The target was an ASCH domain-containing protein from a Chloroflexota bacterium.

Target sequence: MTSVTEGSMEKLVLAITAEHADALLDGTRAADHRTSPPAHLPAKAYLAVVGTGTVVGECVLGERSGRTKAGWTLPVTKARRYKRPRPVADFGLQKIPRSFRYV

Starting nanobody, numbered sequentially along the chain: EVQLVESGGGLVQAGGFLRLSCELRGSTVSDYVVAWFRQAPGKEREFVAGMDSGTKYAEFVKGRFTISRDNAKSTVYLQMSSLKPEDTAIYFCARSTFIDIEFTPEFMDYWGRGTQVTVSS

The two are predicted to dock like this:
């Protein structure tokens, strides 16, 4: 069995609604869904909230675990809310990406 | 609280025009995936047009309908032209908390009550 440590993971900024981010960060939801999954998973994902332009926390976004009518299911683990939201510029981007962007 | 309020439906002759509106109260249209669905009697609710970072249309309505938005009014529009009797249905506005998804009813988390469109021959 091959494990991936956080220090060797690729990192990405994940565009997300505030509502979905809250659900991941409080543990009521444990998966993300999207049509265009990142190619290199698992990855550390910085949760960038659309509308506010801020990163509110982070998680580990896992390999595709299934397919629904709406897209691929990506398991989420190790979700952690930041004490203060951070601007997306702290992560090397001028704006929130359409879906995600490696950083 | 988030509410979706449709308006603009009605009775129109074949070949006619209608503009449907969906006002998103309690949120802004730019923050969410928003879509129009329709349901004719005895049929399942089906996707018509959707908006995320771009636009997408069901194959049967391409060229006749245009989805657009006005962020200042938190309103999404469906401009319908060249209407046909088979377009007769209740039209629903819906939004999703997920970004970058296919437009399916199962992933919409808020729905309007719908507005009736009736196209007479």
């Amino acid at each position: 069995m091959t494990s991936v440590t956080e220090g060797s993971m690729e990192k990405l900024v994940l565009a997300i609604t505030a509502e979905h981010a809250d659900a991941l960060l409080d543990g009521t939801r444990a998966a993300d869904h999207r049509t265009s999954p990142p190619a290199h998973l698992p990855a550390k994902a910085y949760l960038a909230v659309v509308g506010t332009g801020t990163v509110v926390g982070e998680c580990v976004l896992g390999e595709r675990s299934g397919r629904t009518k709406a897209g691929w299911t990506l398991p989420v683990t190790k979700a952690r809310r930041y004490k203060r939201p951070r601007p997306v510029a702290d992560f090397g981007l001028q704006k929130i990406p359409r879906s995600f962007r490696y950083v | 609280e988030v509410q979706l309020v449709e308006s603009g439906g009605g009775l129109v002759q074949a070949g006619g025009f209608l503009r449907l509106s969906c006002e998103l109260r309690g949120s802004t249209v730019s923050d969410y995936v928003v879509a129009w669905f329709r349901q004719a009697p005895g049929k399942e609710r089906e996707f018509v047009a959707g908006m995320d970072s771009g636009t997408k249309y069901a194959e049967f309505v391409k060229g006749r309908f245009t989805i657009s938005r006005d962020n200042a009014k938190s309103t999404v529009y469906l401009q319908m032209s060249s209407l046909k009797p088979e377009d007769t249905a209740i039209y629903f506005c819906a939004r999703s908390t997920f970004i970058d998804i296919e437009f399916t009813p199962e992933f919409m988390d808020y729905w309007g009550r719908g507005t009736q469109v009736t196209v007479s021959s």

Every structure and binding outcome here came from computation rather than experiment.

The first variant was Ser53Asp + Ile99Met + Asp100Pro + Ile101Thr, and the model said it left the interface about as strong as before. The pose, however, was different. In the binder's CDR3, Ile99 had rested on target Ala15, Ile16, Thr17 and Val50, Asp100 had hydrogen-bonded to target Thr35, Ser36 and Ser99, and Ile101 had leaned on target His33. Now Pro100 and Thr101 had no steady partners, Met99 paired its backbone with target Arg81 and lay against Lys83, and Asp53 in CDR2 grazed that lysine. The tie therefore said little about the original site, and the starting design was kept.

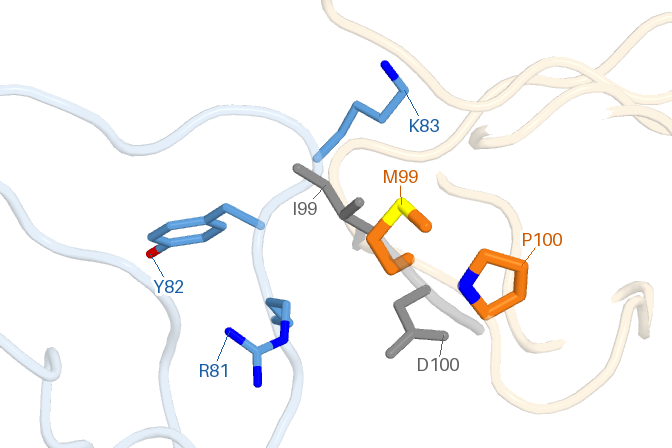
Ile99Met and Asp100Pro near target Arg81, Tyr82 and Lys83, with the old binder laid onto the new pose, old side chains gray, new ones orange and target residues blue. Throughout, dashed lines are the polar contacts of just the one model drawn; the description keeps to bonds found in a majority of the models.

As a result of Arg95Thr + Asp100Pro + Glu102Gln + Glu106Asn, much predicted affinity was lost. The model found no reliable placement for the binder. These CDR3 substitutions removed the charges behind the salt bridges from Arg95 to target Glu19 and from Glu106 to target Lys69, along with the hydrogen-bonding side chain of Asp100. Glu102 had lain on target Thr35 and Ala70. Any of these changes might have contributed.

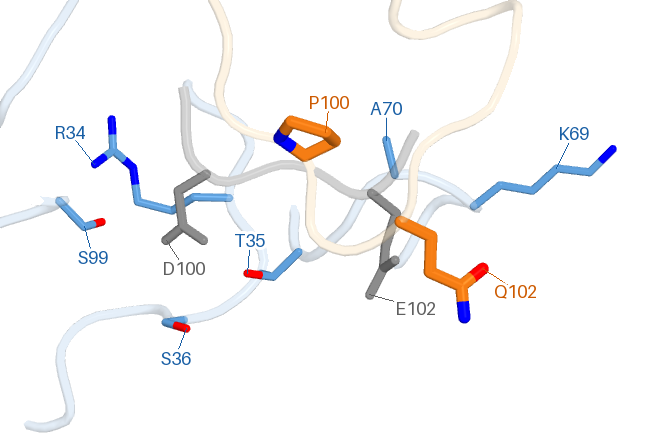
Asp100Pro and Glu102Gln laid onto the earlier pose, near target Arg34, Thr35, Ser36, Lys69, Ala70 and Ser99.

Carrying Ser30Gly, the binder was essentially unchanged in predicted binding relative to the best design so far. This CDR1 serine had no steady contact with the target, and glycine only brushed target Val50. The hydroxyl apparently contributed little, and the starting design stayed in place.

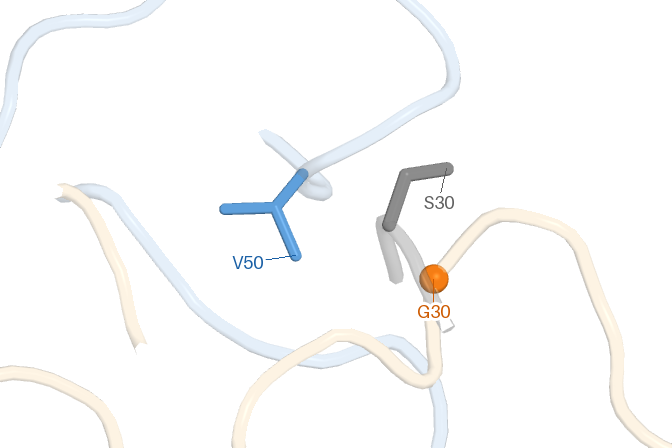
Ser30Gly beside target Val50, with the old binder laid onto the new pose.

The model said Ile99Pro weakened the interface severely, leaving no dependable pose. Isoleucine had laid its branched hydrocarbon side chain across target Ala15, Ile16, Thr17 and Val50. Proline reaches less far and restricts the backbone, so it probably could neither cover this largely nonpolar patch nor preserve the loop's shape.

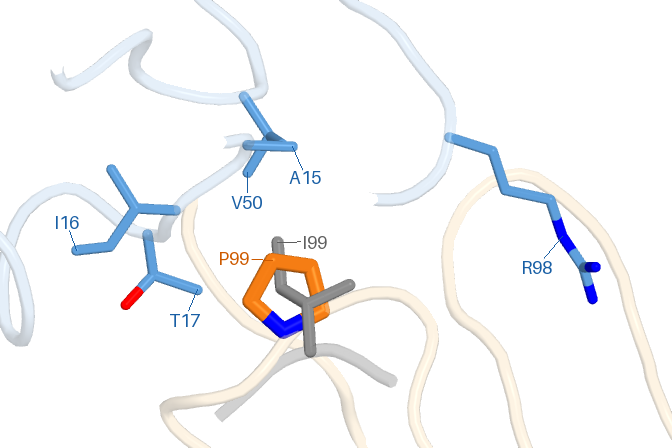
Ile99Pro with target Ala15, Ile16, Thr17, Val50 and Arg98.

With Glu102His, predicted affinity was gained, and this variant became the best design so far. Like the glutamate before it, the CDR3 histidine rested on target Thr35 and Ala70 and made a backbone-to-backbone hydrogen bond with Ala70. The gain belonged to this single substitution, although the unchanged contacts did not explain it.

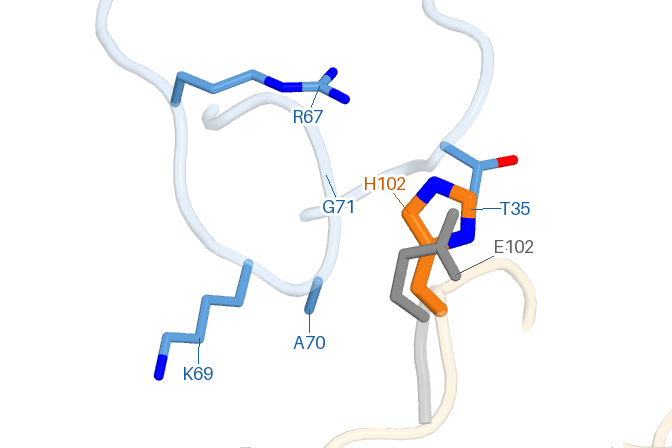
Glu102His with target Thr35, Arg67, Lys69, Ala70 and Gly71.

Carrying Tyr32Arg + Arg95Lys + Phe98Val + Asp100Asn, the binder was greatly impaired in predicted binding against the His102 design. No convincing pose emerged. Tyr32 in CDR1 had only grazed target Glu19, but the other positions were well engaged: Arg95 paired with Glu19, Phe98 lay against target His20, Arg29 and His33, and Asp100 bonded to target Thr35 and Ser99. Lysine keeps the charge of arginine and asparagine the shape of aspartate, yet those resemblances were not enough in this combination.

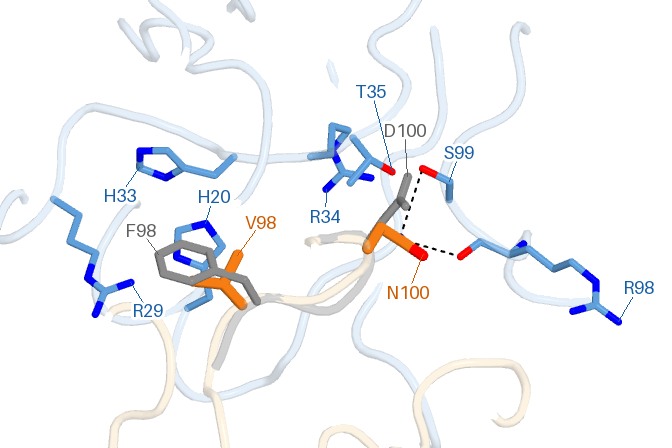
Asp100Asn and Phe98Val with target His20, Arg29, His33, Arg34, Thr35 and Ser99.

According to the model, Asp100Trp + Ile101Leu weakened the interface sharply, and the binder could not be placed with confidence. Tryptophan put a bulky ring where a small carboxylate had accepted hydrogen bonds from target Thr35 and Ser99. Leucine shifted the branching of a side chain that had touched target His33 and Ala70. The tryptophan seemed the likelier cause, but the pair was not separated.

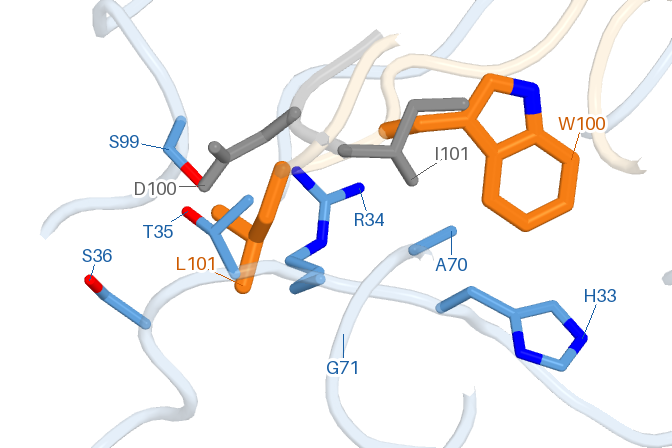
Asp100Trp and Ile101Leu laid onto the earlier pose, near target His33, Arg34, Thr35, Ser36, Ala70 and Ser99.

As a result of Asp31Leu + Asp100Ser, predicted affinity fell steeply, with no trustworthy pose. Asp31 in CDR1 had touched target Val50 and hydrogen-bonded to the backbone of target Gly51, a bond that leucine's side chain cannot make. Serine at binder position 100 remained polar, but it was uncharged and perhaps too short to bridge target Thr35 and Ser99.

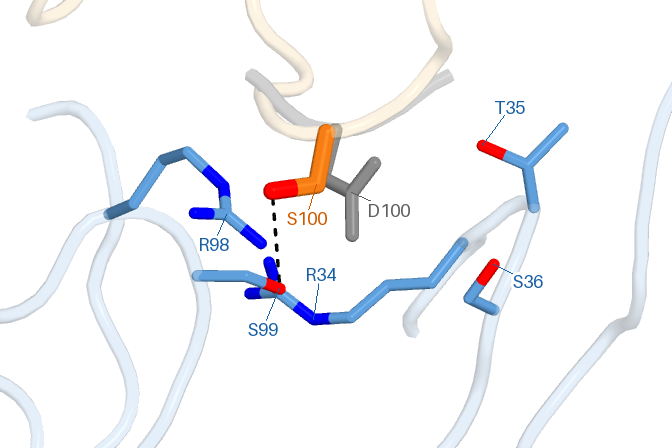
Asp100Ser with target Arg34, Thr35, Ser36, Arg98 and Ser99.

Carrying Ser30Gly + Asp31Val + Tyr32Gly + Phe103Leu, the binder was improved in predicted binding and became the best design so far. Val31 gave up the aspartate's bond to target Gly51 and only skimmed target Thr17 and Val50. Gly32 grazed Thr17, where tyrosine had grazed target Glu19. Binder positions 30 and 103 had no steady contact before or after.

These light contacts did not account for the gain, though a trimmer, more flexible CDR1 may have fitted more easily. The result also showed that Asp31 was dispensable here, which cast more suspicion on Asp100Ser in the preceding variant.

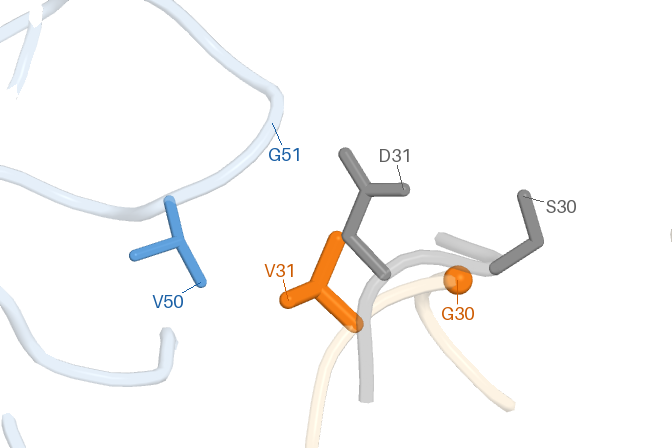
Asp31Val and Ser30Gly with target Val50 and Gly51.

The model said His102Asp + Phe107Asn greatly weakened the interface, and it settled on no clear pose. His102 had sat on target Thr35 and Ala70, and Phe107, further along CDR3, on target His33, Thr68 and Ala70. Both rings gave way to short polar side chains, which may have covered the surface around Ala70 poorly. The loss could not be assigned to either alone.

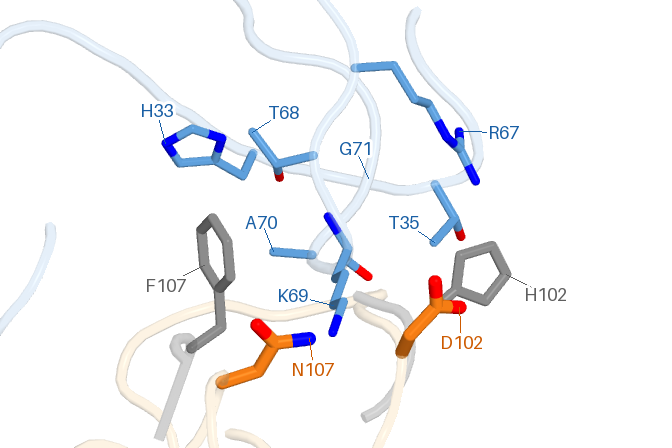
His102Asp and Phe107Asn with target His33, Thr35, Arg67, Thr68, Lys69 and Ala70.

With Phe98Ser + Ile99Leu, a great deal of predicted affinity was lost, as was any reliable pose. Serine offered little to replace the phenylalanine's contact with target His20, Arg29 and His33. Leucine kept position 99 hydrophobic but changed the shape presented to target Ile16, Thr17 and Val50. Either could have loosened this stretch of CDR3.

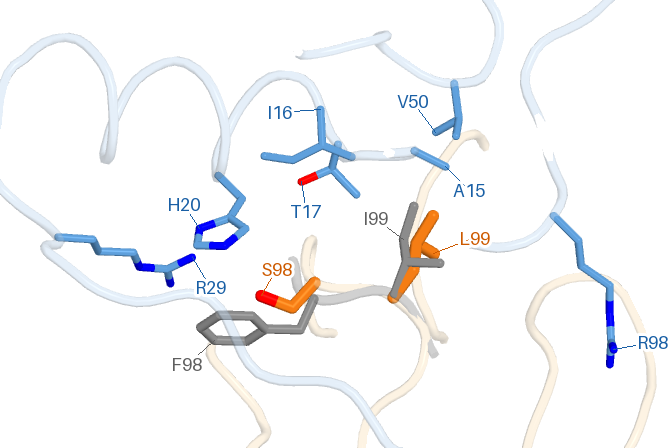
Ile99Leu and Phe98Ser laid onto the earlier pose, near target Ala15, Ile16, Thr17, His20, Arg29 and Val50.

Carrying Thr97Leu, the binder was badly impaired in predicted binding compared with the best design so far. This CDR3 position kept its backbone hydrogen bond to target Thr17 and its contact with target Glu19, but lost its hydrogen bond to target Arg29. A new contact between binder Val29 and target Ala18 did not compensate. Because this substitution came alone, it suggested that threonine's hydroxyl mattered, although leucine's extra bulk may also have hurt.

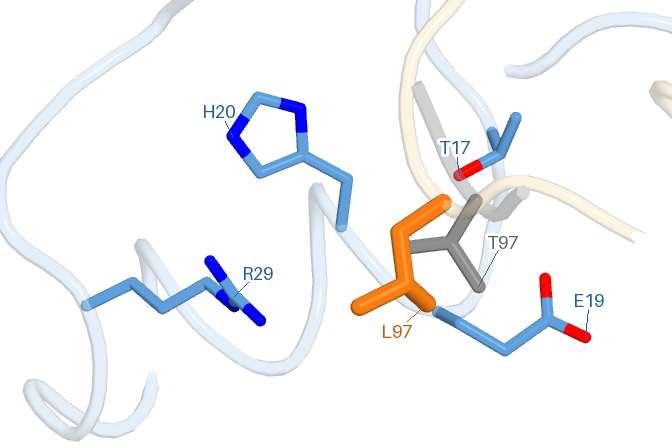
Thr97Leu with target Thr17, Glu19, His20 and Arg29.

In the model, Gly32His + Arg95Asn weakened the interface, though less drastically. His32 gained real contact with target Val50, where glycine had only brushed target Thr17. Asn95, short and neutral, lost the salt bridge to target Glu19 and found no other steady partner. That missing charge pair was a plausible cause, although a cost from enlarging CDR1 could not be excluded.

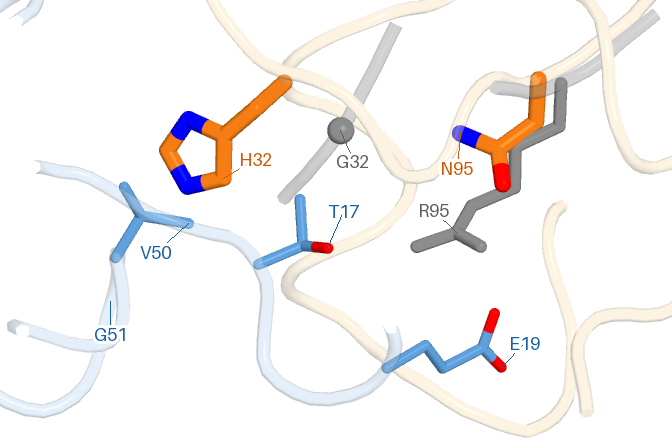
Gly32His and Arg95Asn with target Thr17, Glu19, Val50 and Gly51.

As a result of Thr97Leu + Phe98Gly, predicted affinity dropped heavily, and no credible pose remained. Leu97 had already been costly alone and again lacked a hydroxyl for target Arg29. Glycine also removed the whole side chain that had lain against target His20, Arg29 and His33, presumably adding to the damage.

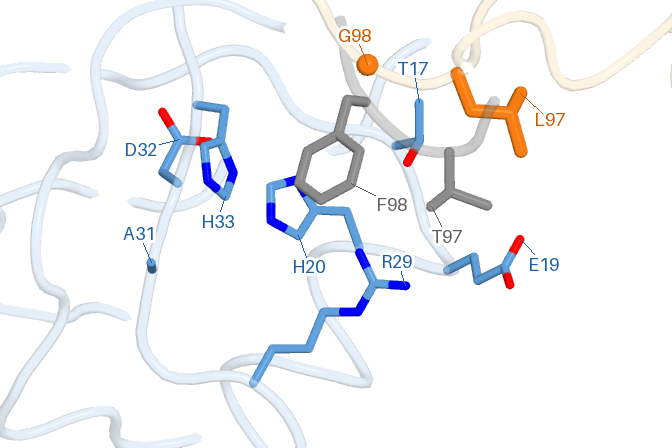
Thr97Leu and Phe98Gly with target Thr17, Glu19, His20, Arg29 and His33.

Carrying Thr97Ala + Phe98Tyr + Ile99Leu + Phe107Tyr, the binder was much poorer in predicted binding than the best design so far. Yet many contacts survived. Tyr98 kept the phenylalanine's partners, Leu99 covered the old patch plus target Ala15, and Tyr107 added a hydrogen bond to target Thr68. Ala97 held the backbone bond to target Thr17 and touched target His20, but lost target Glu19 and the bond to Arg29. Binder Asp100 also stopped resting on target Ser99. A smaller residue at 97 had now forfeited the same bond as a larger one, which pointed to the hydroxyl without proving it.

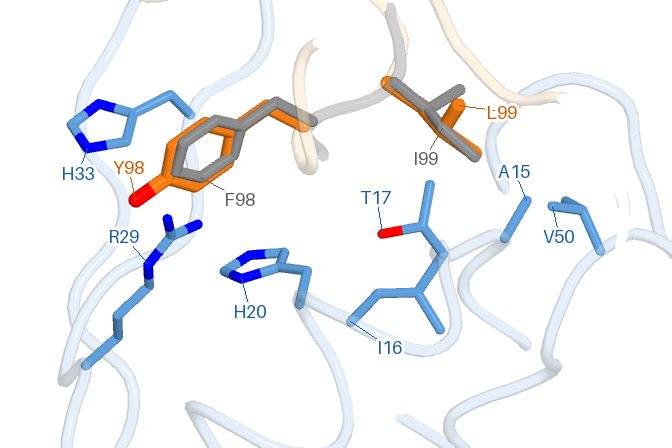
Ile99Leu and Phe98Tyr with target Ala15, Ile16, Thr17, His20, Arg29, His33 and Val50.

The model said Val31Ser + Thr97Leu + Phe98Leu + His102Asp weakened the interface severely, and no pose was convincing. Val31 had only skimmed target Thr17 and Val50, whereas Phe98 had been seated against target His20, Arg29 and His33, and His102 against target Thr35 and Ala70. Since Thr97Leu had caused a large loss by itself, this result revealed little about its companions.

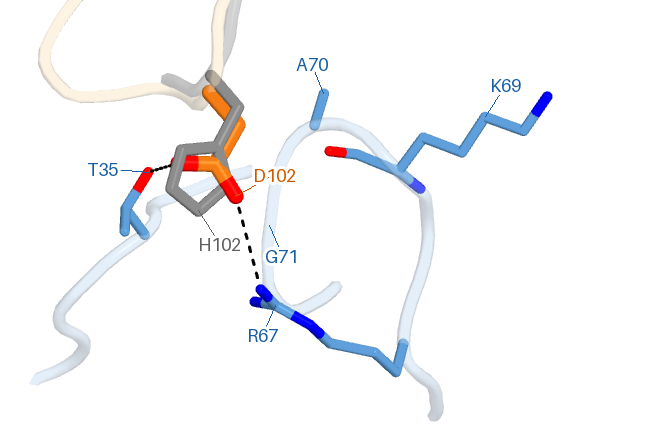
His102Asp with target Thr35, Arg67, Lys69, Ala70 and Gly71.

With Phe98Leu + Phe107Thr, predicted affinity was gained, and the variant became the best design so far. Leu98 kept target His20 and His33 while releasing Arg29. Thr107 kept target Ala70 and exchanged His33 and Thr68 for Lys69. Elsewhere, binder Ser53 gained a hydrogen bond to the backbone of target Arg98, Ile99 reached target Ala15, and Asp100 reached target Arg34. In return, binder Ile101 left target His33, Thr104 left Lys69, and Asp109 lost a salt bridge with Arg29. The smaller side chains may have let the loop settle differently, though neither could be credited alone.

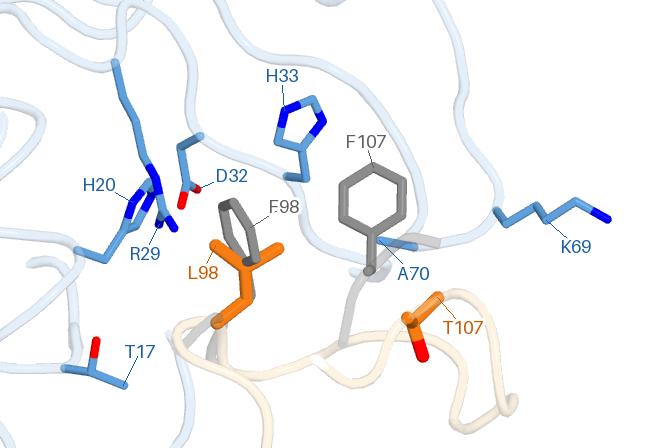
Phe98Leu and Phe107Thr with target Thr17, His20, Arg29, His33, Lys69 and Ala70.

That design was the best overall, with a confidently modelled interface and far better predicted binding than the start. It carried Ser30Gly + Asp31Val + Tyr32Gly + Phe98Leu + Glu102His + Phe103Leu + Phe107Thr.

Final sequence: EVQLVESGGGLVQAGGFLRLSCELRGSTVGVGVVAWFRQAPGKEREFVAGMDSGTKYAEFVKGRFTISRDNAKSTVYLQMSSLKPEDTAIYFCARSTLIDIHLTPETMDYWGRGTQVTVSS

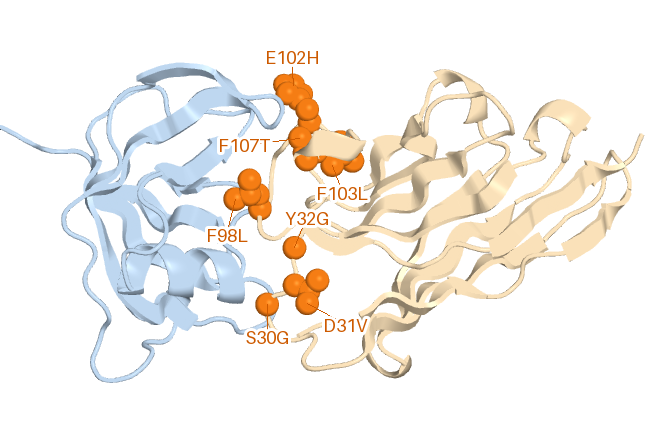
The whole final complex, with the target pale blue, the binder pale orange and the side chains that differ from the start as orange spheres.

So what did this target want? The predictions favored a CDR3 with polar anchors: a long, positive Arg95 for target Glu19, the hydroxyl of Thr97 for target Arg29, and the compact carboxylate of Asp100 among target Thr35, Ser36 and Ser99. Between them, they favored hydrophobic residues, with Leu98 against target His20 and His33 and Ile99 against target Ala15. Histidine was preferred to glutamate at binder position 102, where the backbone bonded to target Ala70. Aromatic rings were not required at 98 or 107, and Thr107 sufficed beside target Lys69 and Ala70. In CDR1 the favored residues were small, with Gly30 ultimately bonding through its backbone to target Ala18 and Val50.

The clearest things to avoid, by these predictions, were leucine at binder position 97 and proline at 99, each costly alone. Replacing Arg95 or Asp100, or cutting position 98 down to valine, serine or glycine, also looked risky, although that evidence came only from combined substitutions.